Interviewer: The binder covers a surface of aromatic strands, flanking loops and a helix on an IS200-like transposase domain protein from Ignavibacteria.

The target sequence is: MYNQKQHHRRSIRLGEYDYSIPNWYYVTICTKNFKCWFGEIKNSKVIHNELGKTTVRYFNGIPEHFKNTELDYFVVMPNHVHGIIIIGDDVGTLDRVSLQEGEFGKMVKNSLSIIINQYKGSVTRFARQNGYPGFTWQSRFYEHIIRNDNDLFRIRTYIENNPLKWEIDEYYNTE

The starting 78-residue minibinder is: DEDEEEDEAQGLLVELIHNFDLSDSKDKEEAAAKKFARFEAALARAGRARGRPPGEESRPQRRALRRGRAVLERLIRQ

Predicted structure:
């Protein structure tokens, strides 16, 4: 047994957000009107067009742009993206030990919105420049904090099986 | 404006589809019905913002209602 006091990072009491414990976010990002901009499903596999392949590549690029992030499972379906993003400490932010606790919490919470908005914007720019005029996302995205192993297992299973179960998926669309 | 009401309705449909926060089976039916009611109300507001009378949904709105009803039925059966 080892002493974890010096390694145990505790949440900020007033502000109620724990910057020392990674948060696992399940996100869903949908195209406007659920239009199938990214490709199609054939033989239970996603066949991505150029925009779909770029959407995959840019999701994989998130940790390169945001060093405090890691990726778990994700999938780019014809009209939506599901992913698990892990957001940990930002070492550069911790250099500001003189910041008020409220400001520190605000900076950490904004990271997910900033990450997702940057990602959506990058895909939209590519689409507009590469033969997909009119591509748009829904303006908001769904987020869910993963709090236990059962929740994580269900979400990973859903992501992994999404291409196989596309025709019975609630997001299914033929257009 | 019109786009904001449509975005809200589509977002509420996505929330209905994602039932990960309906963990208590005792209140599952009521919670699902509340989510559907909010979705339906948002869709009606989007229609009014575009000048549509009640009951005269566009083809995309009718499709969205069918999807929301199908999701509600699935949640209730679970």
């Amino acid at each position: 047994m080892y002493n974890q006091k010096q390694h145990h990072r505790r949440s900020i009491r007033l502000g109620e957000y724990d910057y020392s414990i990674p948060n696992w976010y399940y996100v869903t990002i949908c195209t406007k009107n659920f239009k199938c901009w990214f490709g199609e499903i054939k033989n239970s596999k996603v066949i991505h067009n150029e925009l779909g392949k770029t959407t995959v590549r840019y999701f994989n690029g998130i940790p390169e742009h945001f060093k405090n992030t890691e990726l778990d499972y994700f999938v780019v379906m014809p009209n939506h993206v599901h992913g698990i993003i892990i957001i940990g400490d930002d070492v550069g932010t911790l250099d500001r030990v003189s910041l008020q606790e409220g400001e520190f919490g605000k900076m950490v919470k904004n990271s997910l919105s900033i990450i997702i908005n940057q990602y959506k914007g990058s895909v939209t720019r590519f689409a507009r420049q590469n033969g997909y005029p009119g591509f748009t996302w829904q303006s908001r995205f769904y987020e869910h904090i993963i709090r236990n192993d059962n929740d994580l297992f269900r979400i990973r299973t859903y992501i992994e099986n999404n291409p196989l179960k596309w025709e019975i998926d609630e997001y299914y669309n033929t257009e | 404006d019109e786009d904001e009401e449509e975005d809200e309705a589509q977002g509420l449909l996505v929330e209905l589809i994602h039932n990960f926060d309906l963990s208590d089976s005792k209140d599952k039916e009521e919670a699902a019905a509340k989510k559907f009611a909010r979705f339906e109300a948002a869709l009606a507001r989007a229609g009014r913002a575009r000048g549509r009378p009640p009951g005269e949904e566009s083809r995309p709105q009718r499709r969205a209602l069918r999807r929301g009803r199908a999701v509600l039925e699935r949640l209730i059966r679970q």

How do they meet?

Designer: Binder helix 1 lies across target F34, Y142 and Y171, while helix 3 reaches target E170. Every structure and binding effect here is computed, not measured. Each design modifies the baseline, meaning the best design so far.

Interviewer: What is the net effect of the binder mutations D7E and L13F?

Designer: Essentially none is predicted, so the baseline stays. In helix 1, E7 still hydrogen-bonds to target S139, and F13 reaches beyond target F34 to E170 and Y171. But the binder shifts and its H18 loses target Y171, perhaps cancelling those gains.

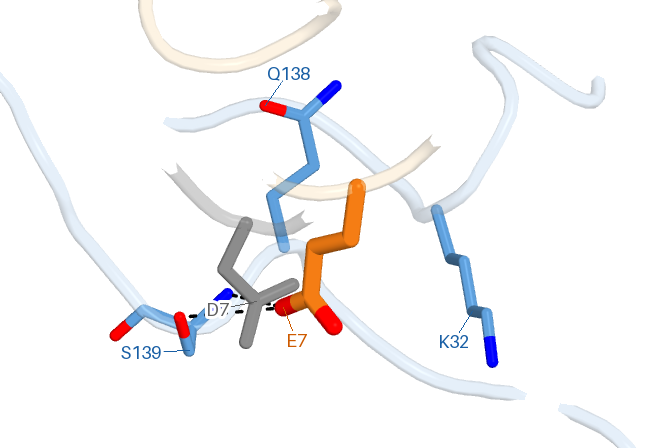
D7E, with the old side chain gray, the new one orange, and target K32, Q138 and S139 blue. In every panel, a dashed line is a polar contact in that particular model; the text follows the consensus of the predictions, so the two can differ.

Interviewer: How does predicted affinity change with D21E?

Designer: It rises, and E21 is carried forward. D21, late in helix 1, has no steady partner, whereas glutamate packs against target Y158 and hydrogen-bonds to it. The extra reach probably helps, though the whole binder also shifts.

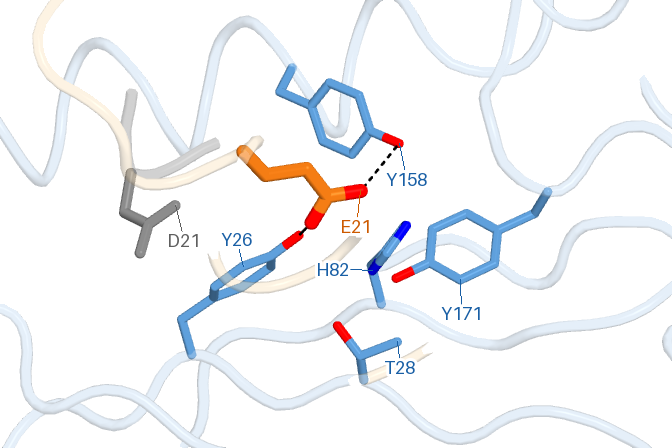
D21E, with target Y26, Y158 and Y171.

Interviewer: Would Q10E bind better or worse than this baseline?

Designer: Far worse in the prediction, so Q10 stays. Its amide hydrogen-bonds to the backbone of target T31 and N33, while the mutant has no reliable placement. Glutamate has a similar shape, but adds charge and cannot donate hydrogen bonds, which may explain the loss.

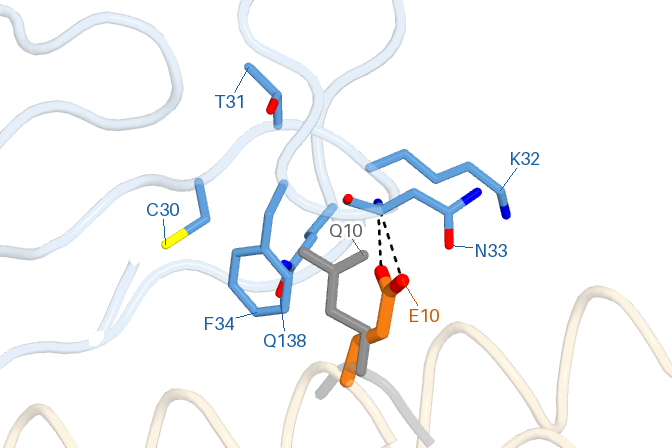
Q10E, with target T31, N33 and F34.

Interviewer: Does Q10M with E15L give a stronger binder, a weaker one, or no change?

Designer: A much weaker predicted binder, and neither is kept. Methionine cannot replace Q10's hydrogen bonds, and leucine removes an acid lying against target Y142. The modelled complex becomes uncertain, and either mutation could be responsible.

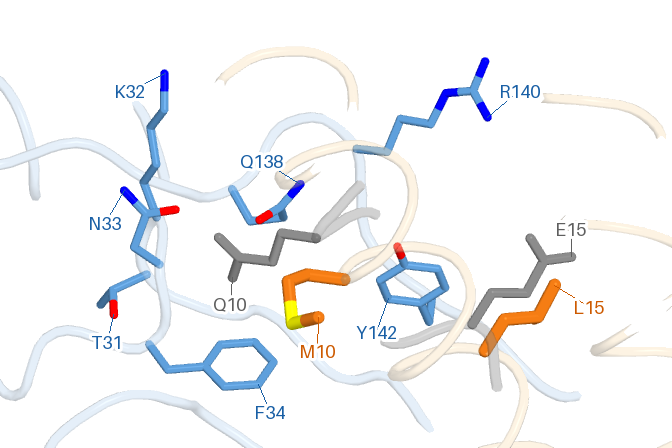
Q10M and E15L, with target N33, F34 and Y142.

Interviewer: Is E6D with R74Q favourable or unfavourable?

Designer: Unfavourable for predicted binding, so both are dropped. E6 only grazes target N33, but R74 in helix 3 forms a salt bridge with target E170. Losing that charge pair is a plausible cause, though there is no dependable structure to show it.

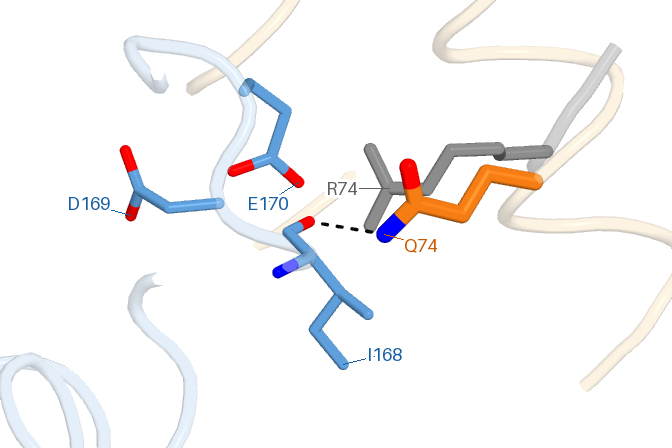
R74Q, with target I168, D169 and E170.

Interviewer: What is the net effect of V14F with L22Q?

Designer: A large predicted loss, and the baseline stands. V14 nestles among target C30, F34, Y142 and Y171, and L22 against target Y26, H144 and I155. The mutant finds no convincing fit. Phenylalanine may crowd the first site, and glutamine may be too polar for the second.

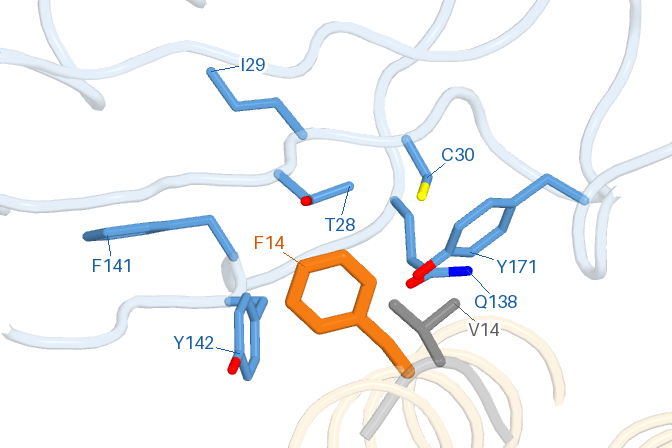
V14F, with target C30, Y142 and Y171.

Interviewer: What happens to predicted affinity with D7Y, I17Q and E21I?

Designer: It falls, and none is kept. In the baseline, D7 hydrogen-bonds to target Q138 and S139, I17 rests against target E170 and Y171, and E21 hydrogen-bonds to target Y158. Each mutation changes that chemistry, but the new arrangement is uncertain and their effects cannot be separated.

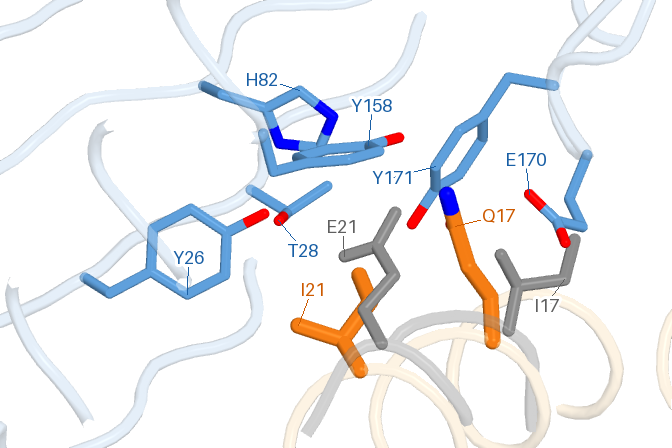
E21I and I17Q, with target Y158, E170 and Y171.

Interviewer: Would H18S with V71S bind better or worse?

Designer: Better, by prediction, and both join the baseline. H18 touches target Y26, T28 and Y142; the smaller serine keeps Y142 and hydrogen-bonds to target Y171. In helix 3, S71 offers target E170 a hydrogen bond where valine only packed. Either hydroxyl, or both, could account for the gain.

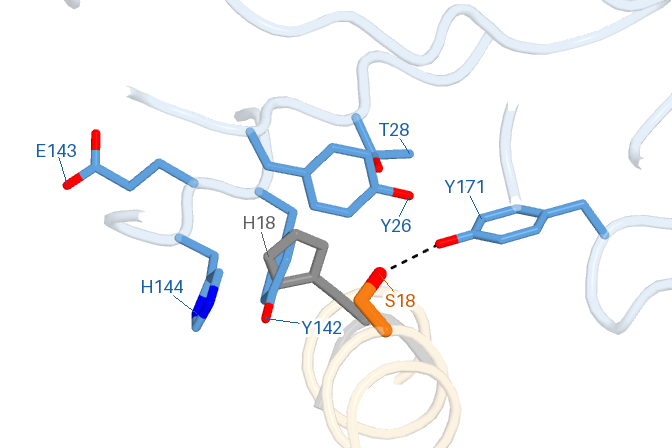
H18S, with target T28, Y142 and Y171.

Interviewer: Is the design with N19D and R67K stronger, weaker or unchanged?

Designer: It is predicted to be much stronger and becomes the baseline. Like asparagine, D19 packs against and hydrogen-bonds to target Y142. K67 gives up arginine's bonds to the backbone of target E170 and Y172. Binder Q10 also changes hydrogen-bond partners, but the contacts don't explain so large a gain.

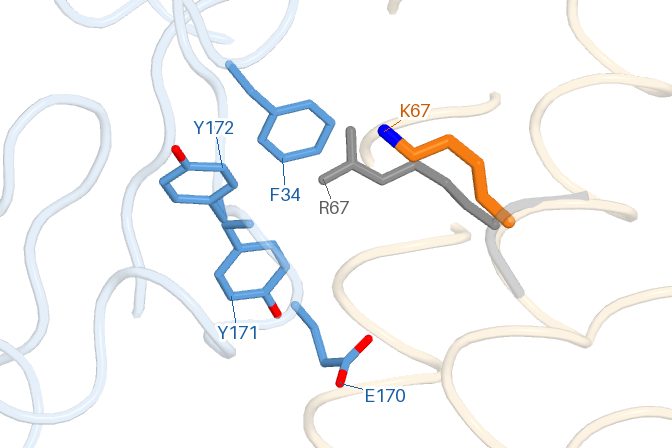
R67K, with target F34, E170 and Y172.

Interviewer: Is E15P with L75F favourable or unfavourable?

Designer: Strongly unfavourable in the model, so neither is kept. E15 pairs with target R140 and lies against target Y142, while L75 touches target E170. The mutant cannot be placed reliably. Proline removes the charge and may disrupt helix 1, and phenylalanine's bulk could also contribute.

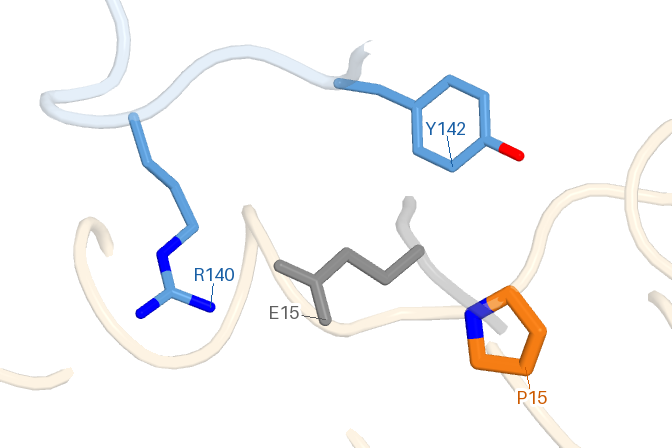
E15P, with target R140 and Y142.

Interviewer: What is the net effect of K26P, K35L and R74H?

Designer: A predicted gain, and all three carry forward. H74 trades arginine's salt bridge with target E170 for a hydrogen bond, and packs against target I168 and E170. Binder positions 26, in a loop, and 35, in helix 2, have no steady target contact before or after, but might influence the fold.

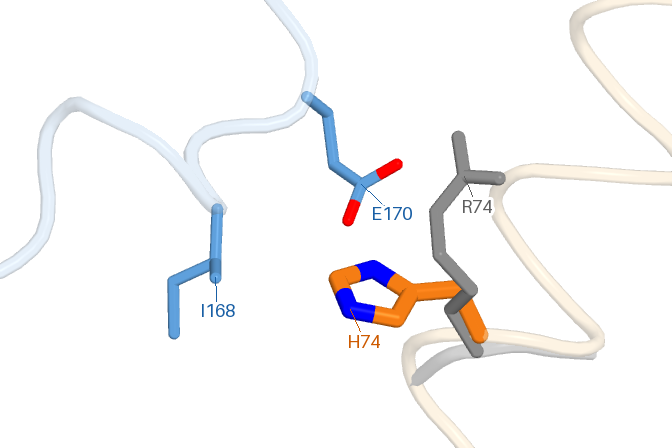
R74H, with target I168 and E170.

Interviewer: How does predicted affinity respond to Q10K?

Designer: It falls sharply, so Q10 remains. Lysine still touches target F34 and hydrogen-bonds to target N33, but loses the bond to that residue's backbone. Taken with the glutamate and methionine designs, this suggests the loop prefers a neutral amide that both donates and accepts hydrogen bonds.

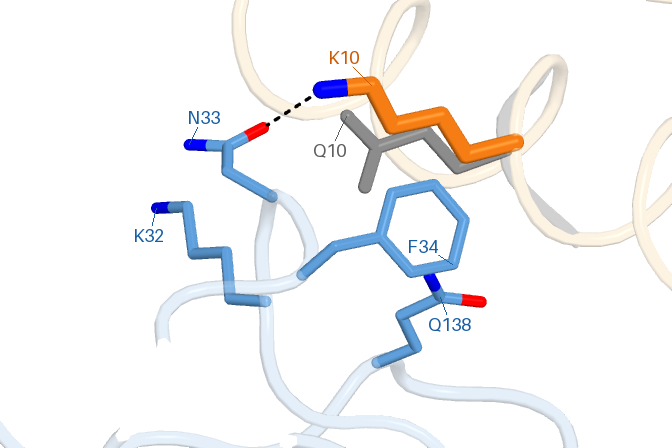
Q10K, with target N33, F34 and Q138.

Interviewer: Would V14F with S18F bind better or worse?

Designer: It is expected to bind far worse, and is set aside. Large rings replace a valine tucked against target C30 and a serine bonded to target Y171, and no clear binding arrangement emerges. Crowding seems likely, although neither design containing V14F isolates it.

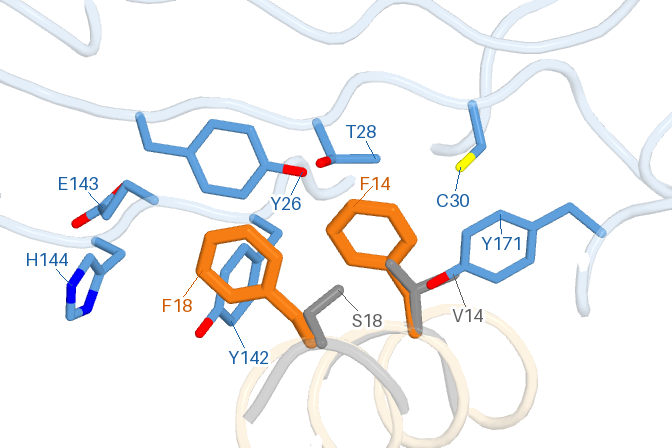
V14F and S18F, with target C30, Y142 and Y171.

Interviewer: Where does E21W belong: stronger, weaker or unchanged?

Designer: About unchanged in predicted binding, so E21 stays. Tryptophan keeps the contact with target Y158 and adds packing against target R154 and I155. Binder L22 loses its backbone hydrogen bond to R154, possibly offsetting that.

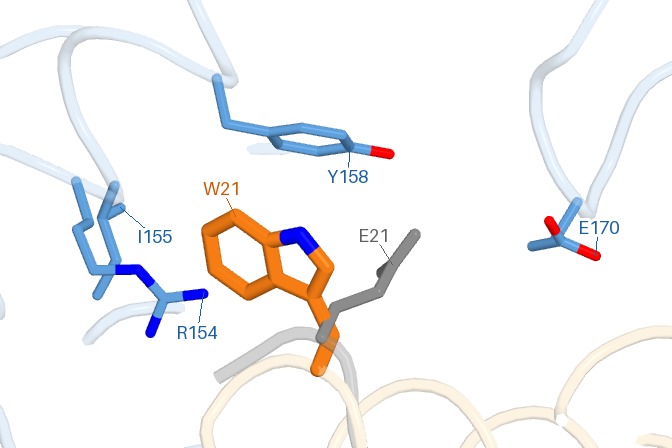
E21W, with target R154, I155 and Y158.

Interviewer: Is L75N favourable or unfavourable?

Designer: Unfavourable, as computed, and L75 stays. Leucine rests against target E170, whereas asparagine just brushes target I168. Binder K67, S71 and H74 all lose their hydrogen bonds to E170, so leucine may help hold that glutamate against helix 3.

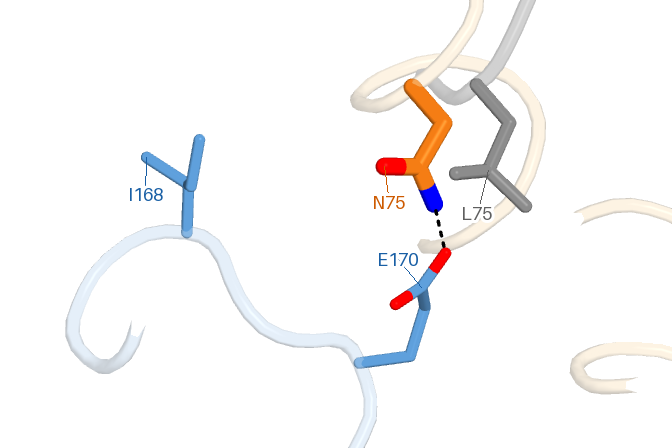
L75N, with target I168 and E170.

Interviewer: What is the net effect of S23Y with S71Q?

Designer: A predicted loss, leaving the baseline in place. Loop residue 23 loses its backbone bond to target R154, and the longer Q71 loses serine's bond to target E170. The binder shifts: its D24 pairs with R154, but its V14 and I17 leave target Y171, which may cost more.

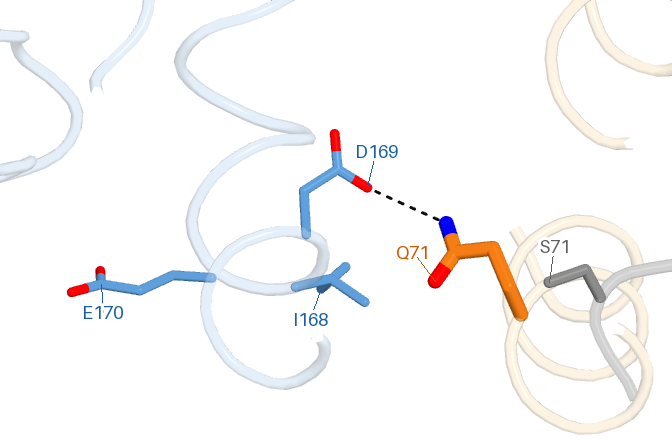
S71Q, with target I168, D169 and E170.

Interviewer: How does predicted affinity change with D3Y and L22A?

Designer: It drops steeply, and neither is kept. Tyrosine cannot replace D3's salt bridge to target K32, and alanine is probably too short to fill L22's place among target Y26, Y142, H144 and I155. The mutant's placement is uncertain, and either loss could matter.

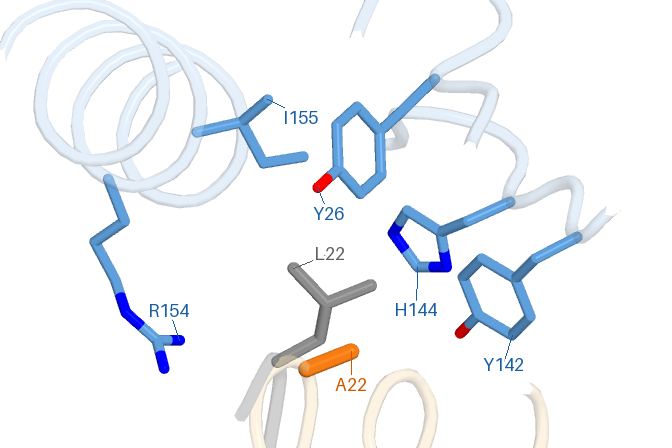
L22A, with target Y26, Y142, H144 and I155.

Interviewer: Which design is best overall?

Designer: The one carrying H18S, N19D, D21E, K26P, K35L, R67K, V71S and R74H. It is predicted to bind far better than the start, with a confidently modelled interface.

Its sequence is: DEDEEEDEAQGLLVELISDFELSDSPDKEEAAAKLFARFEAALARAGRARGRPPGEESRPQRRALRKGRASLEHLIRQ

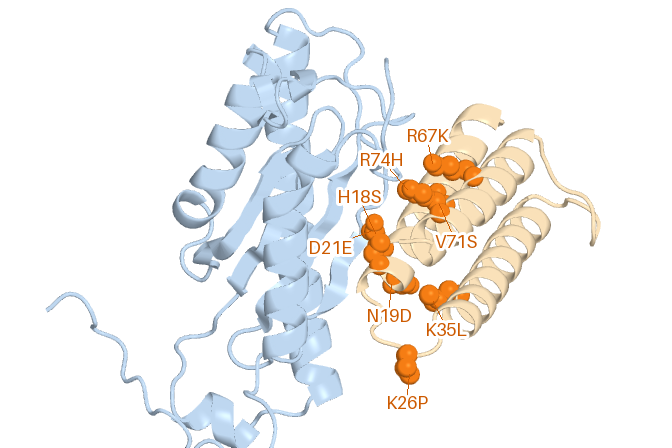
The final complex, with the target pale blue, the binder pale orange, and side chains that differ from the start as orange spheres.

Interviewer: What does this target want from a binder?

Designer: Along helix 1, the predictions favour glutamine at 10 for the target's N33 loop, compact valine at 14, and leucine at 22 for the patch around target Y26. They favour small, polar S18 and D19 beside target Y142, and more reach than aspartate at 21 for target Y158. The binder's acidic D3 and D7 meet target K32 and S139.

On helix 3, they favour surrounding target E170 with hydrogen-bond donors, K67, S71 and H74, supported by nonpolar L75.

They disfavour a charge at 10 and asparagine at 75. Large rings at 14 and 18, proline at 15, and a small or polar residue at 22 also look worth avoiding, though that evidence, like the support for most of the retained mutations, comes from combined changes.